Fitting a nanobody to the helices of Mini-circle protein

How does a binder cover an oily surface when charged side chains lie right beside it? That is the problem posed by this mostly helical site on Mini-circle protein, from the Terrabacteria group, where leucines, methionines and tyrosines mix with arginines and an aspartate. All structures and binding outcomes here are predictions, with no experimental measurements behind them.

The target sequence, which may be one domain of the protein, is: MAATLADLGDDLANRRPDLPGANSAYVIVTHCLGVMEFWGGHVIADRAITRDRDAEFVAHGPVADLISRVRVQRTRLDADLASYDGAAPPRGSLDGRRREGDEEFTRTQGGVLMHIYEELAQHRGHLDLTADLVRKEHP

The starting nanobody is: QVQLQESGGGLVQAGGSLRLSCAASGNISSILIIGWYRQAPGKEREFVAAIFRNGVTIYADSVKGRFTISRDNAKNTVYLQMNSLKPEDTAVYYCASDLRGYWGQGTQVTVSS

The two are predicted to dock like this:
Amino acid sequence: MAATLADLGDDLANRRPDLPGANSAYVIVTHCLGVMEFWGGHVIADRAITRDRDAEFVAHGPVADLISRVRVQRTRLDADLASYDGAAPPRGSLDGRRREGDEEFTRTQGGVLMHIYEELAQHRGHLDLTADLVRKEHP
Amino acid sequence: QVQLQESGGGLVQAGGSLRLSCAASGNISSILIIGWYRQAPGKEREFVAAIFRNGVTIYADSVKGRFTISRDNAKNTVYLQMNSLKPEDTAVYYCASDLRGYWGQGTQVTVSS
């Protein structure tokens, strides 16, 4: 993620590809940070967090600031997983709490961590394609 | 530019064991996630196991309890220990860093009945 942002630079990282509903590279990476903060921080580790998911989809700014946030979030994920037990229930998400049909994978910390992995893998593919499109549109 | 190289594949009888290696050209401790994938003939590539930088592991349901992923930072290598092998584990096995879709040649594992 950081290398892709650095290669794009401030201008291209904040451009949306010329496709309906497309997100910029800056938005995609900002969303990945939110995924790790919520599922790793709140749900697995029961850490107090603040997340504005809607704000992620309009995010923009200097690439250097976002790269710094990526490095911080990766270190946070290391700490959030320090007491990880894949068979145990999530610490932050309690019974009866439902978010967007997430009931099955939230039964265990293992299910939640698999969800984090799948989200990051999916959005990595989105990021790479988006980077290729904006480079091609703005040589 | 961390390059990953798979090795350790071979022919093994059902119920046997095999250990795959994923050797890195650069510092493996800087990589957030290293994963193993496999692709059998005529099938799509599937996730097998992953190890996070802090040592936490995740496994596909089909290999839980039989396969163990581990990391040796001193040797710059990730291992996949495969026990109780079945014919359905026959595939080309690939390792990848930081969720990248870049694939090498992989290492062939063949489990005979």
């Amino acid at each position: 993620m950081a290398a892709t942002l650095a290669d794009l630079g401030d201008d291209l990282a904040n451009r949306r590809p010329d496709l309906p509903g497309a997100n910029s590279a800056y938005v995609i990476v900002t969303h990945c940070l939110g995924v790790m903060e919520f599922w790793g921080g709140h749900v697995i580790a029961d850490r107090a967090i603040t997340r504005d998911r809607d704000a992620e989809f309009v995010a923009h700014g200097p690439v250097a600031d976002l790269i710094s946030r990526v490095r911080v979030q990766r270190t946070r994920l290391d700490a959030d997983l320090a007491s990880y037990d894949g068979a145990a229930p999530p610490r932050g998400s309690l019974d009866g709490r439902r978010r967007e049909g997430d009931e099955e994978f939230t039964r265990t910390q293992g299910g939640v961590l698999m969800h984090i992995y799948e989200e990051l893998a999916q959005h990595r593919g989105h990021l790479d394609l988006t980077a290729d499109l904006v480079r091609k549109e703005h040589p | 530019q961390v390059q990953l190289q798979e090795s350790g594949g071979g022919l093994v009888q059902a119920g046997g064991s095999l250990r795959l290696s994923c050797a890195a050209s650069g510092n493996i401790s800087s990589i957030l996630i290293i994963g193993w994938y496999r692709q059998a003939p005529g099938k799509e590539r599937e996730f097998v196991a992953a190890i996070f930088r802090n040592g936490v592991t995740i496994y596909a349901d089909s290999v839980k309890g039989r396969f163990t992923i581990s990391r040796d930072n001193a040797k710059n290598t990730v291992y996949l220990q495969m026990n109780s092998l079945k014919p359905e584990d026959t595939a080309v096995y690939y390792c990848a860093s930081d969720l990248r879709g870049y694939w090498g040649q992989g290492t062939q594992v063949t489990v005979s009945s």

Residues are numbered sequentially along each chain, not by an antibody scheme. Each mutant is made from the parent sequence, meaning the best design so far.

Do N54→Q and R100→E together damage predicted binding? In the binder's CDR2 loop, N54 rests against target D78 and hydrogen-bonds to its backbone, while R100 in CDR3 sits near the like-charged target R124. They don't; predicted binding improves, and both edits enter the parent sequence. Q54 gives up the hydrogen bond but reaches target L81 as well as D78, and E100 only grazes R124. Wider contact and relief of charge repulsion are both plausible causes, and neither edit can take the credit alone.

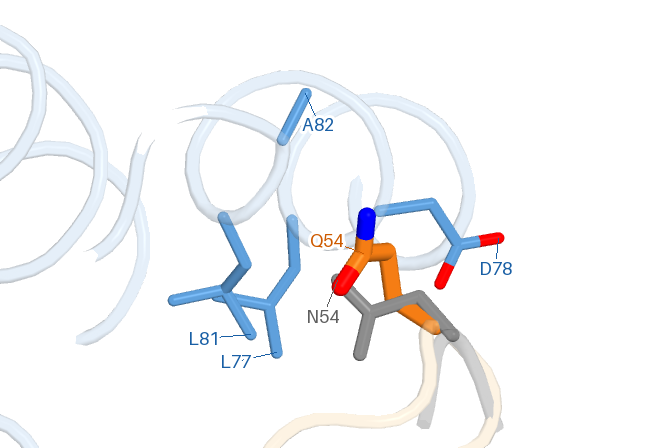
N54→Q beside target L77, D78, L81 and A82, with the old side chain gray, the new one orange and target residues blue. The close-ups each come from a single predicted structure, whose polar contacts are dashed; the text counts only contacts that most of the models share.

Does computed binding drop with V56→F, which enlarges a CDR2 valine lying against target Y84 and L113? Yes, it drops sharply, and the valine stays. The mutant cannot be placed on the target with confidence, so crowding by the ring is only a guess.

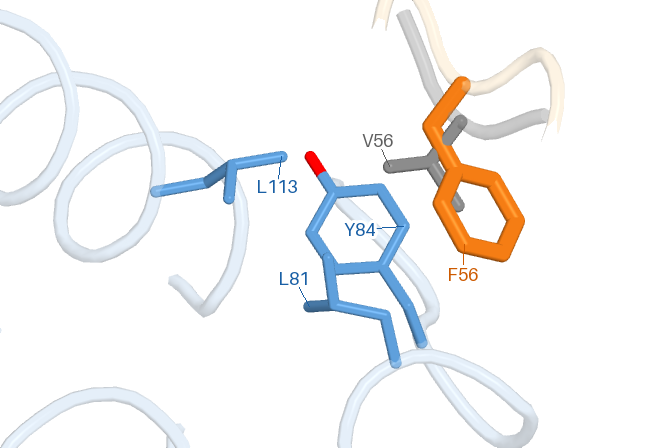
V56→F near target L81, Y84 and L113.

Binder G35, in CDR1, makes only glancing contact with target Y117. If G35→S goes in, is the modelled complex more or less stable? Much more stable, and the edit is carried forward. The serine hydrogen-bonds to Y117, probably supplying a polar partner for the tyrosine while adding very little bulk.

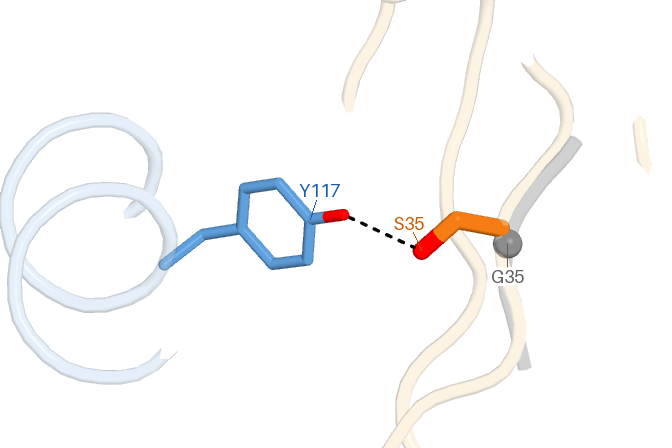
G35→S next to target Y117.

If we swap in I58→Y, where the CDR2 isoleucine lies across target L113, M114 and Y117, does the binder hold on any differently? Yes, it is predicted to lose much of its hold, so I58 remains. No reliable bound arrangement emerges, though a larger ring with a polar tip may be a poor match for this oily patch.

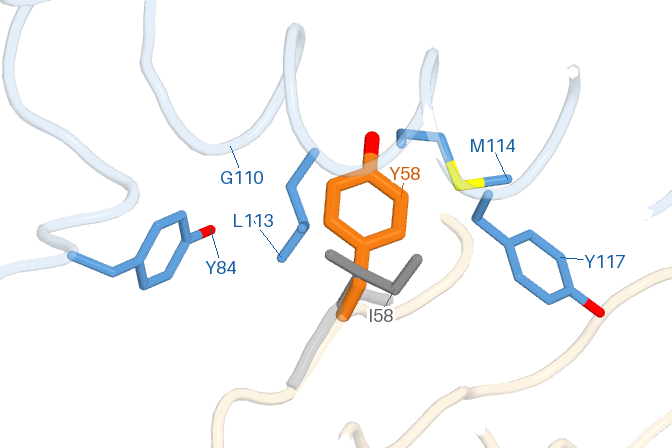
I58→Y among target Y84, G110, L113, M114 and Y117.

Binder R53, in CDR2, forms a salt bridge with target D78 but also sits near the positive target R74. Is predicted binding better after R53→I, or not? It's far worse, and the edit is dropped. Isoleucine touches D78 without pairing with its charge, and binder L32 and F52 lose contact with target L77. The salt bridge seems to be worth more than any repulsion it brings.

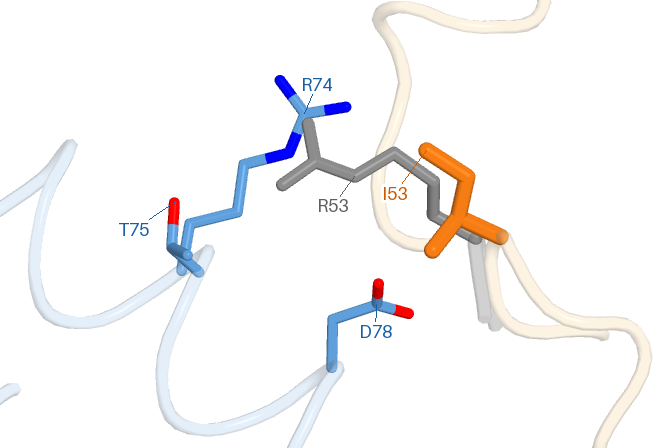
R53→I beside target R74, T75 and D78.

Does R53→K damage binding, given that it keeps a positive charge on the binder residue that pairs with target D78? It does; predicted binding suffers, and the parent sequence stands. Lysine meets D78 but forms no salt bridge, and binder L32 and F52 again leave target L77. Arginine's reach and broad charged tip probably matter as well as its charge.

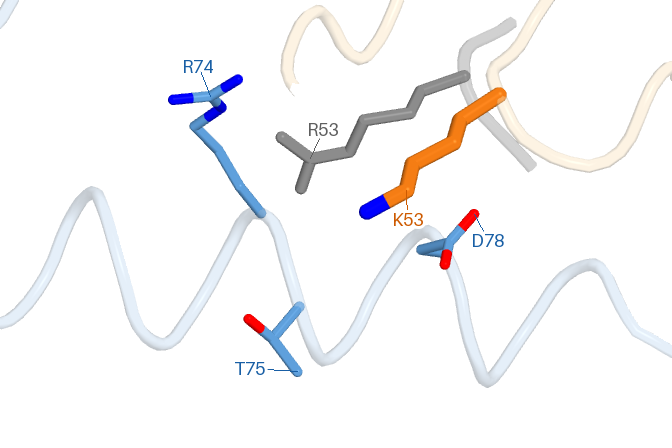
R53→K with target R74, T75 and D78.

Does binding drop with R53→N and L99→Y together? Binder R53 pairs with target D78, while L99 in CDR3 leans on target L120 and has a backbone hydrogen bond with target R124. Yes, computed binding drops steeply, and neither edit is kept. N53 hydrogen-bonds to D78, and Y99 spreads over target M1, M36, V70 and L120, bonding backbone to backbone with M1. Losing the salt bridge could explain the fall, which leaves the tyrosine's own effect unknown.

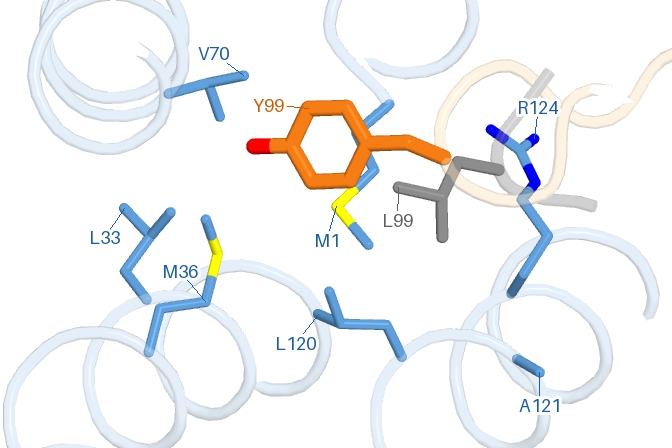
L99→Y amid target M1, M36, V70, L120 and R124.

With R53→P replacing the binder's salt bridge partner for target D78, would the complex be more or less stable? Far less stable in the prediction, so arginine stays. Proline still touches D78 but offers it neither a charge nor a hydrogen bond donor, and it may also constrain the loop.

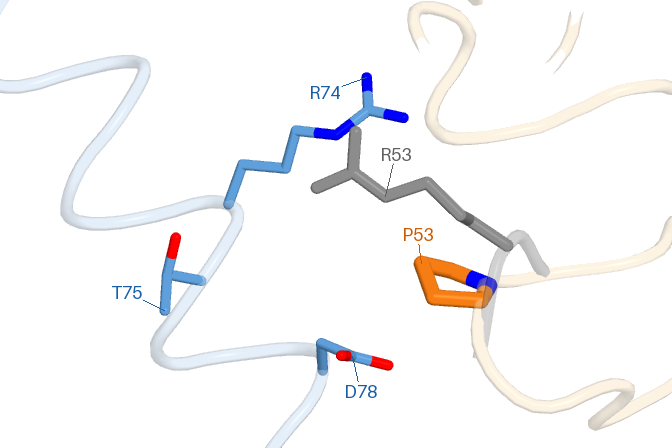
R53→P near target R74, T75 and D78.

Binder L32, in CDR1, lies against target R74 and L77. Does the binder hold on any differently with L32→F? Yes, it is predicted to hold on better, and F32 joins the parent sequence. The ring keeps those neighbours and reaches target M36, likely filling hydrophobic space that leucine leaves open. Meanwhile binder S30 loses its backbone hydrogen bond to target R74, and binder R53 no longer sits close to that like charge.

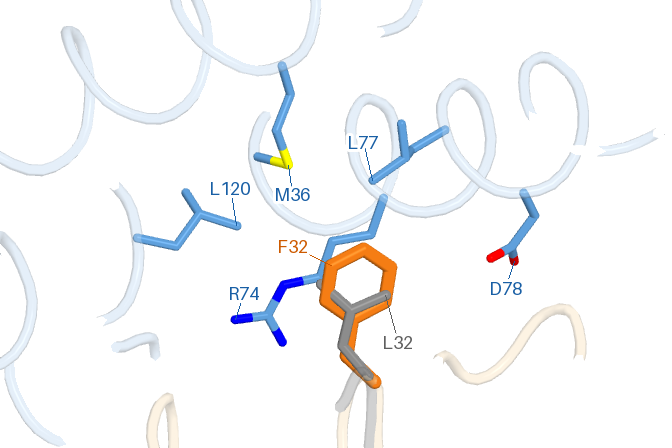
L32→F among target M36, R74, L77, D78 and L120.

In this updated parent sequence, binder V56 nestles against target L81, Y84 and L113. Is binding better after V56→F here, or not? It's predicted to be far worse, and the edit is discarded. F56 touches L81 and Y84 but loses L113, while binder F52 comes off target L77 and L81, and binder Q54 off L81. The extra bulk appears to disturb the fit of its neighbours.

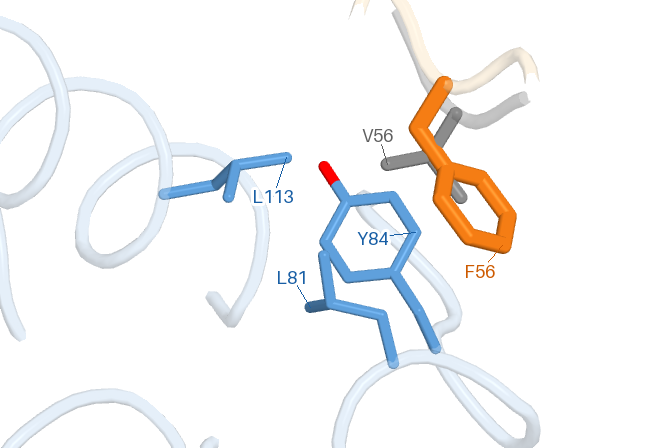
V56→F beside target L81, Y84 and L113.

Does Q54→D, at the binder glutamine that rests on target D78 and L81, damage binding? It does; predicted binding suffers badly, and Q54 is retained. The mutant's position on the target is too uncertain to read contacts from, but repulsion between the new aspartate and D78 is a reasonable suspicion.

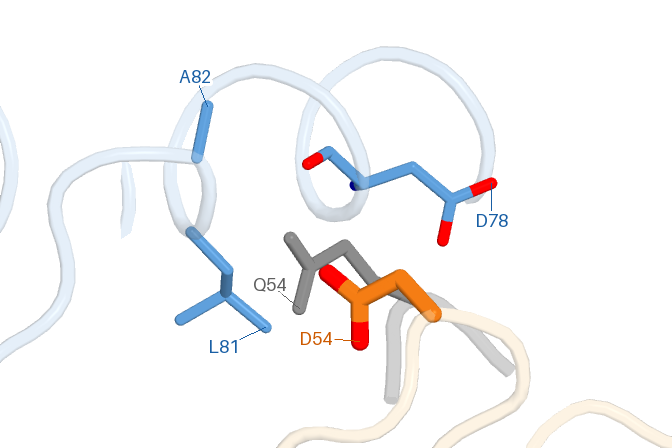
Q54→D laid onto the earlier design's pose, with target D78, L81 and A82.

Binder D98, in CDR3, hydrogen-bonds to target Y117. Does computed binding drop with D98→I? No, it holds about steady, and the parent sequence is unchanged. Isoleucine settles against target Y117 and A121, so nonpolar contact may roughly repay the lost hydrogen bond.

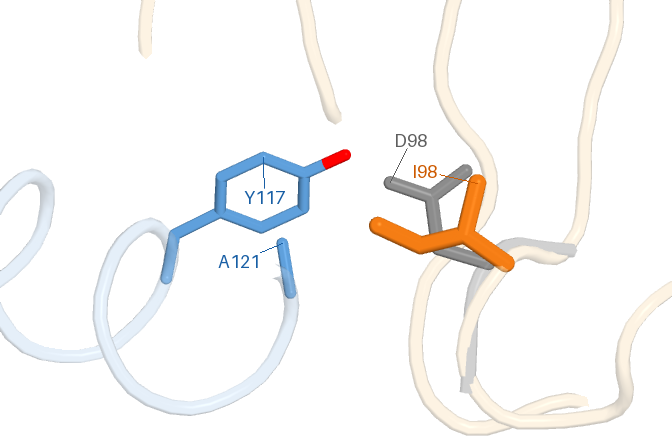
D98→I next to target Y117 and A121.

If I58→F and L99→F both go in, is the complex more or less stable? Binder I58 covers target L113, M114 and Y117, and binder L99 touches target L120 while making backbone hydrogen bonds with target M1 and R124. The modelled complex is less stable, and the pair is set aside. F58 keeps the same partners, whereas F99 contacts target Y117, L120, A121 and R124 but loses the backbone bonds. That loss or a poorer fit of F58 could be responsible.

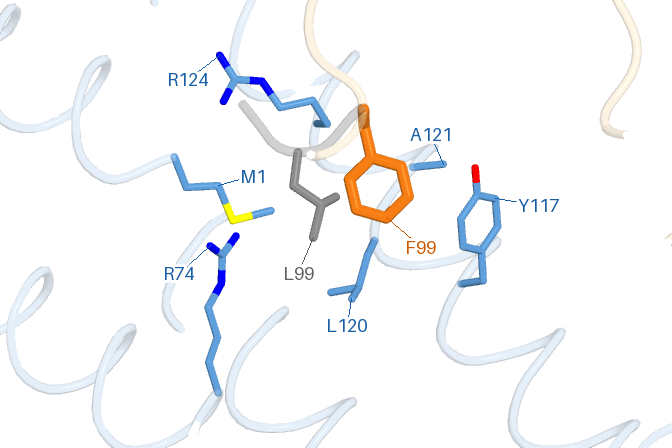
L99→F among target M1, R74, Y117, L120, A121 and R124.

Binder Q54 contacts target D78 and L81, and G101 in CDR3 just brushes target R124. Does the binder hold on any differently with Q54→F and G101→E? Yes, its predicted hold weakens, and neither edit goes forward. E101 gains a salt bridge with R124 and a hydrogen bond to the backbone of target M1. However, F54 touches only D78, binder V56 loses L81, and binder F52 loses target L77. The poorer CDR2 fit may outweigh the new charge pair, although the edits are not tested separately.

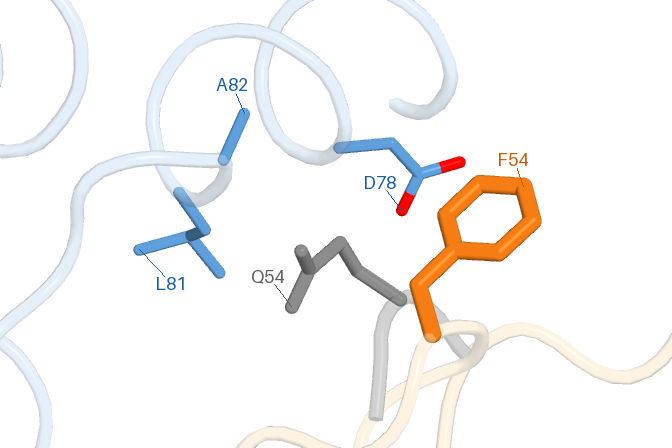
Q54→F beside target D78, L81 and A82.

With F32 in place, binder R53 pairs with target D78 and stays clear of target R74. Is predicted binding better after R53→K now, or not? It's far worse, and R53 stays. Lysine scarcely reaches D78, and binder F52 slips off target L77, again suggesting that positive charge alone is not enough.

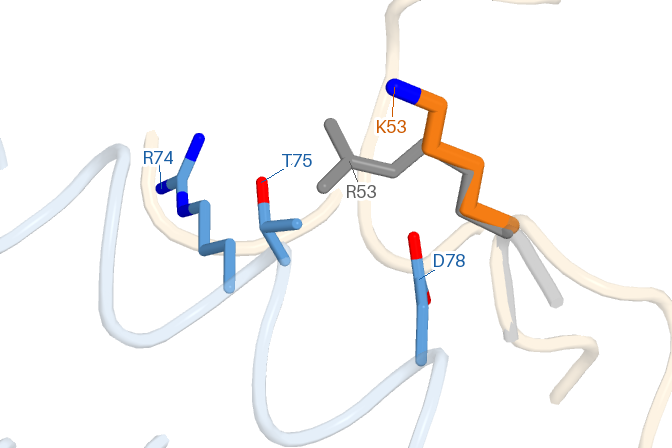
R53→K near target R74, T75 and D78.

Does R53→Y damage binding by putting an aromatic ring where the binder's arginine bridges to target D78? It does; computed binding suffers greatly, and the mutant is dropped. Tyrosine lies against D78, but the salt bridge is gone, which is the likeliest cause. Binder Q54 also loses touch with target L81.

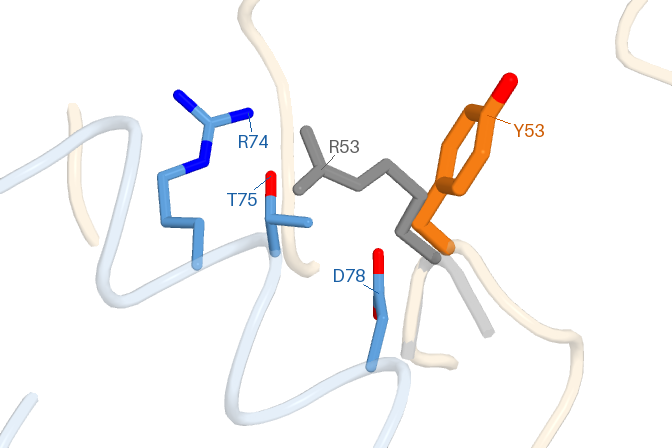
R53→Y with target R74, T75 and D78.

Does binding drop with Y59→F, at a CDR2 tyrosine that only skims target M114? No, it is predicted to hold about steady, and the parent sequence keeps Y59. Phenylalanine makes equally faint contact, so the hydroxyl seems to contribute little at this edge of the interface.

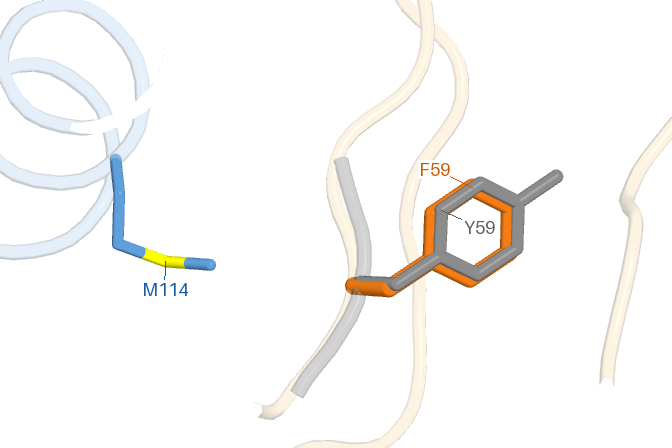
Y59→F near target M114.

Binder F32 sits against target M36, R74 and L77, and binder V56 against target L81, Y84 and L113. Would F32→Y with V56→L make the complex more or less stable? Far less stable, by prediction, so neither is adopted. Y32 hydrogen-bonds to target D78 and the R74 backbone but loses M36. L56 keeps the valine's partners, yet binder F52 comes away from L77 and L81. Either the hydroxyl or the longer side chain could be shifting the fit, and the added hydrogen bonds do not appear to compensate.

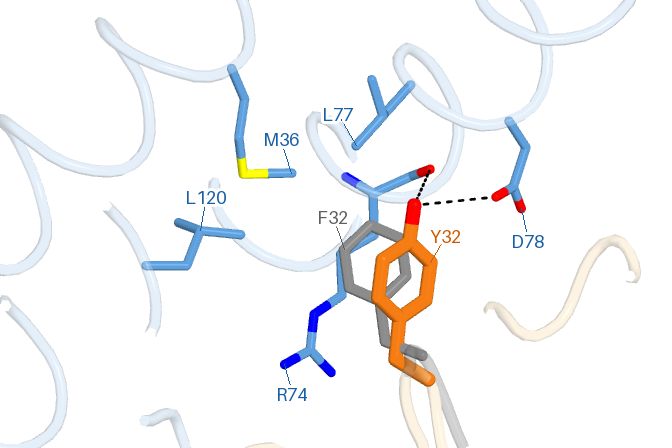
F32→Y among target M36, R74, L77, D78 and L120.

The best design overall carries L32→F, G35→S, N54→Q and R100→E. It is predicted to bind far better than the starting nanobody, and its interface is modelled with confidence.

Its sequence is: QVQLQESGGGLVQAGGSLRLSCAASGNISSIFIISWYRQAPGKEREFVAAIFRQGVTIYADSVKGRFTISRDNAKNTVYLQMNSLKPEDTAVYYCASDLEGYWGQGTQVTVSS

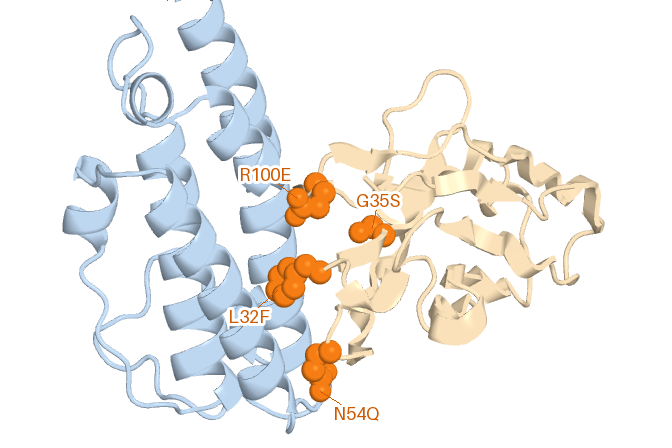
The whole final complex, with the target pale blue, the binder pale orange and the side chains that differ from the start as orange spheres.

What, then, does this target want from a binder? The predictions favor surrounding target Y117 with both polar and nonpolar partners. Binder S35, Y37 and D98 hydrogen-bond to it, while I33, F47 and I58 lie against it. The small hydroxyl side chain at binder position 35 brings a large predicted gain by itself, whereas position 98 accepts isoleucine about as well as aspartate.

They also favor arginine at binder position 53, paired with target D78, and close hydrophobic contact around it. That means phenylalanine at 32 reaching target M36, F52 seated on target L77, L81 and L113, and compact, branched V56 and I58 alongside. Glutamine at 54 and glutamate at 100 are favored as a pair, and in the final model binder E100 forms a salt bridge with target R74 and a hydrogen bond to the backbone of target M1.

On the binder, the predictions argue against replacing R53, even with lysine, and against aspartate at 54, phenylalanine at 56 or tyrosine at 58. Rings at 54 and 99 and tyrosine at 32 are suspect too, but appear only alongside other edits. New contacts deserve caution whenever they come with binder F52 lifting off target L77, a change that recurs among mutants predicted to bind worse.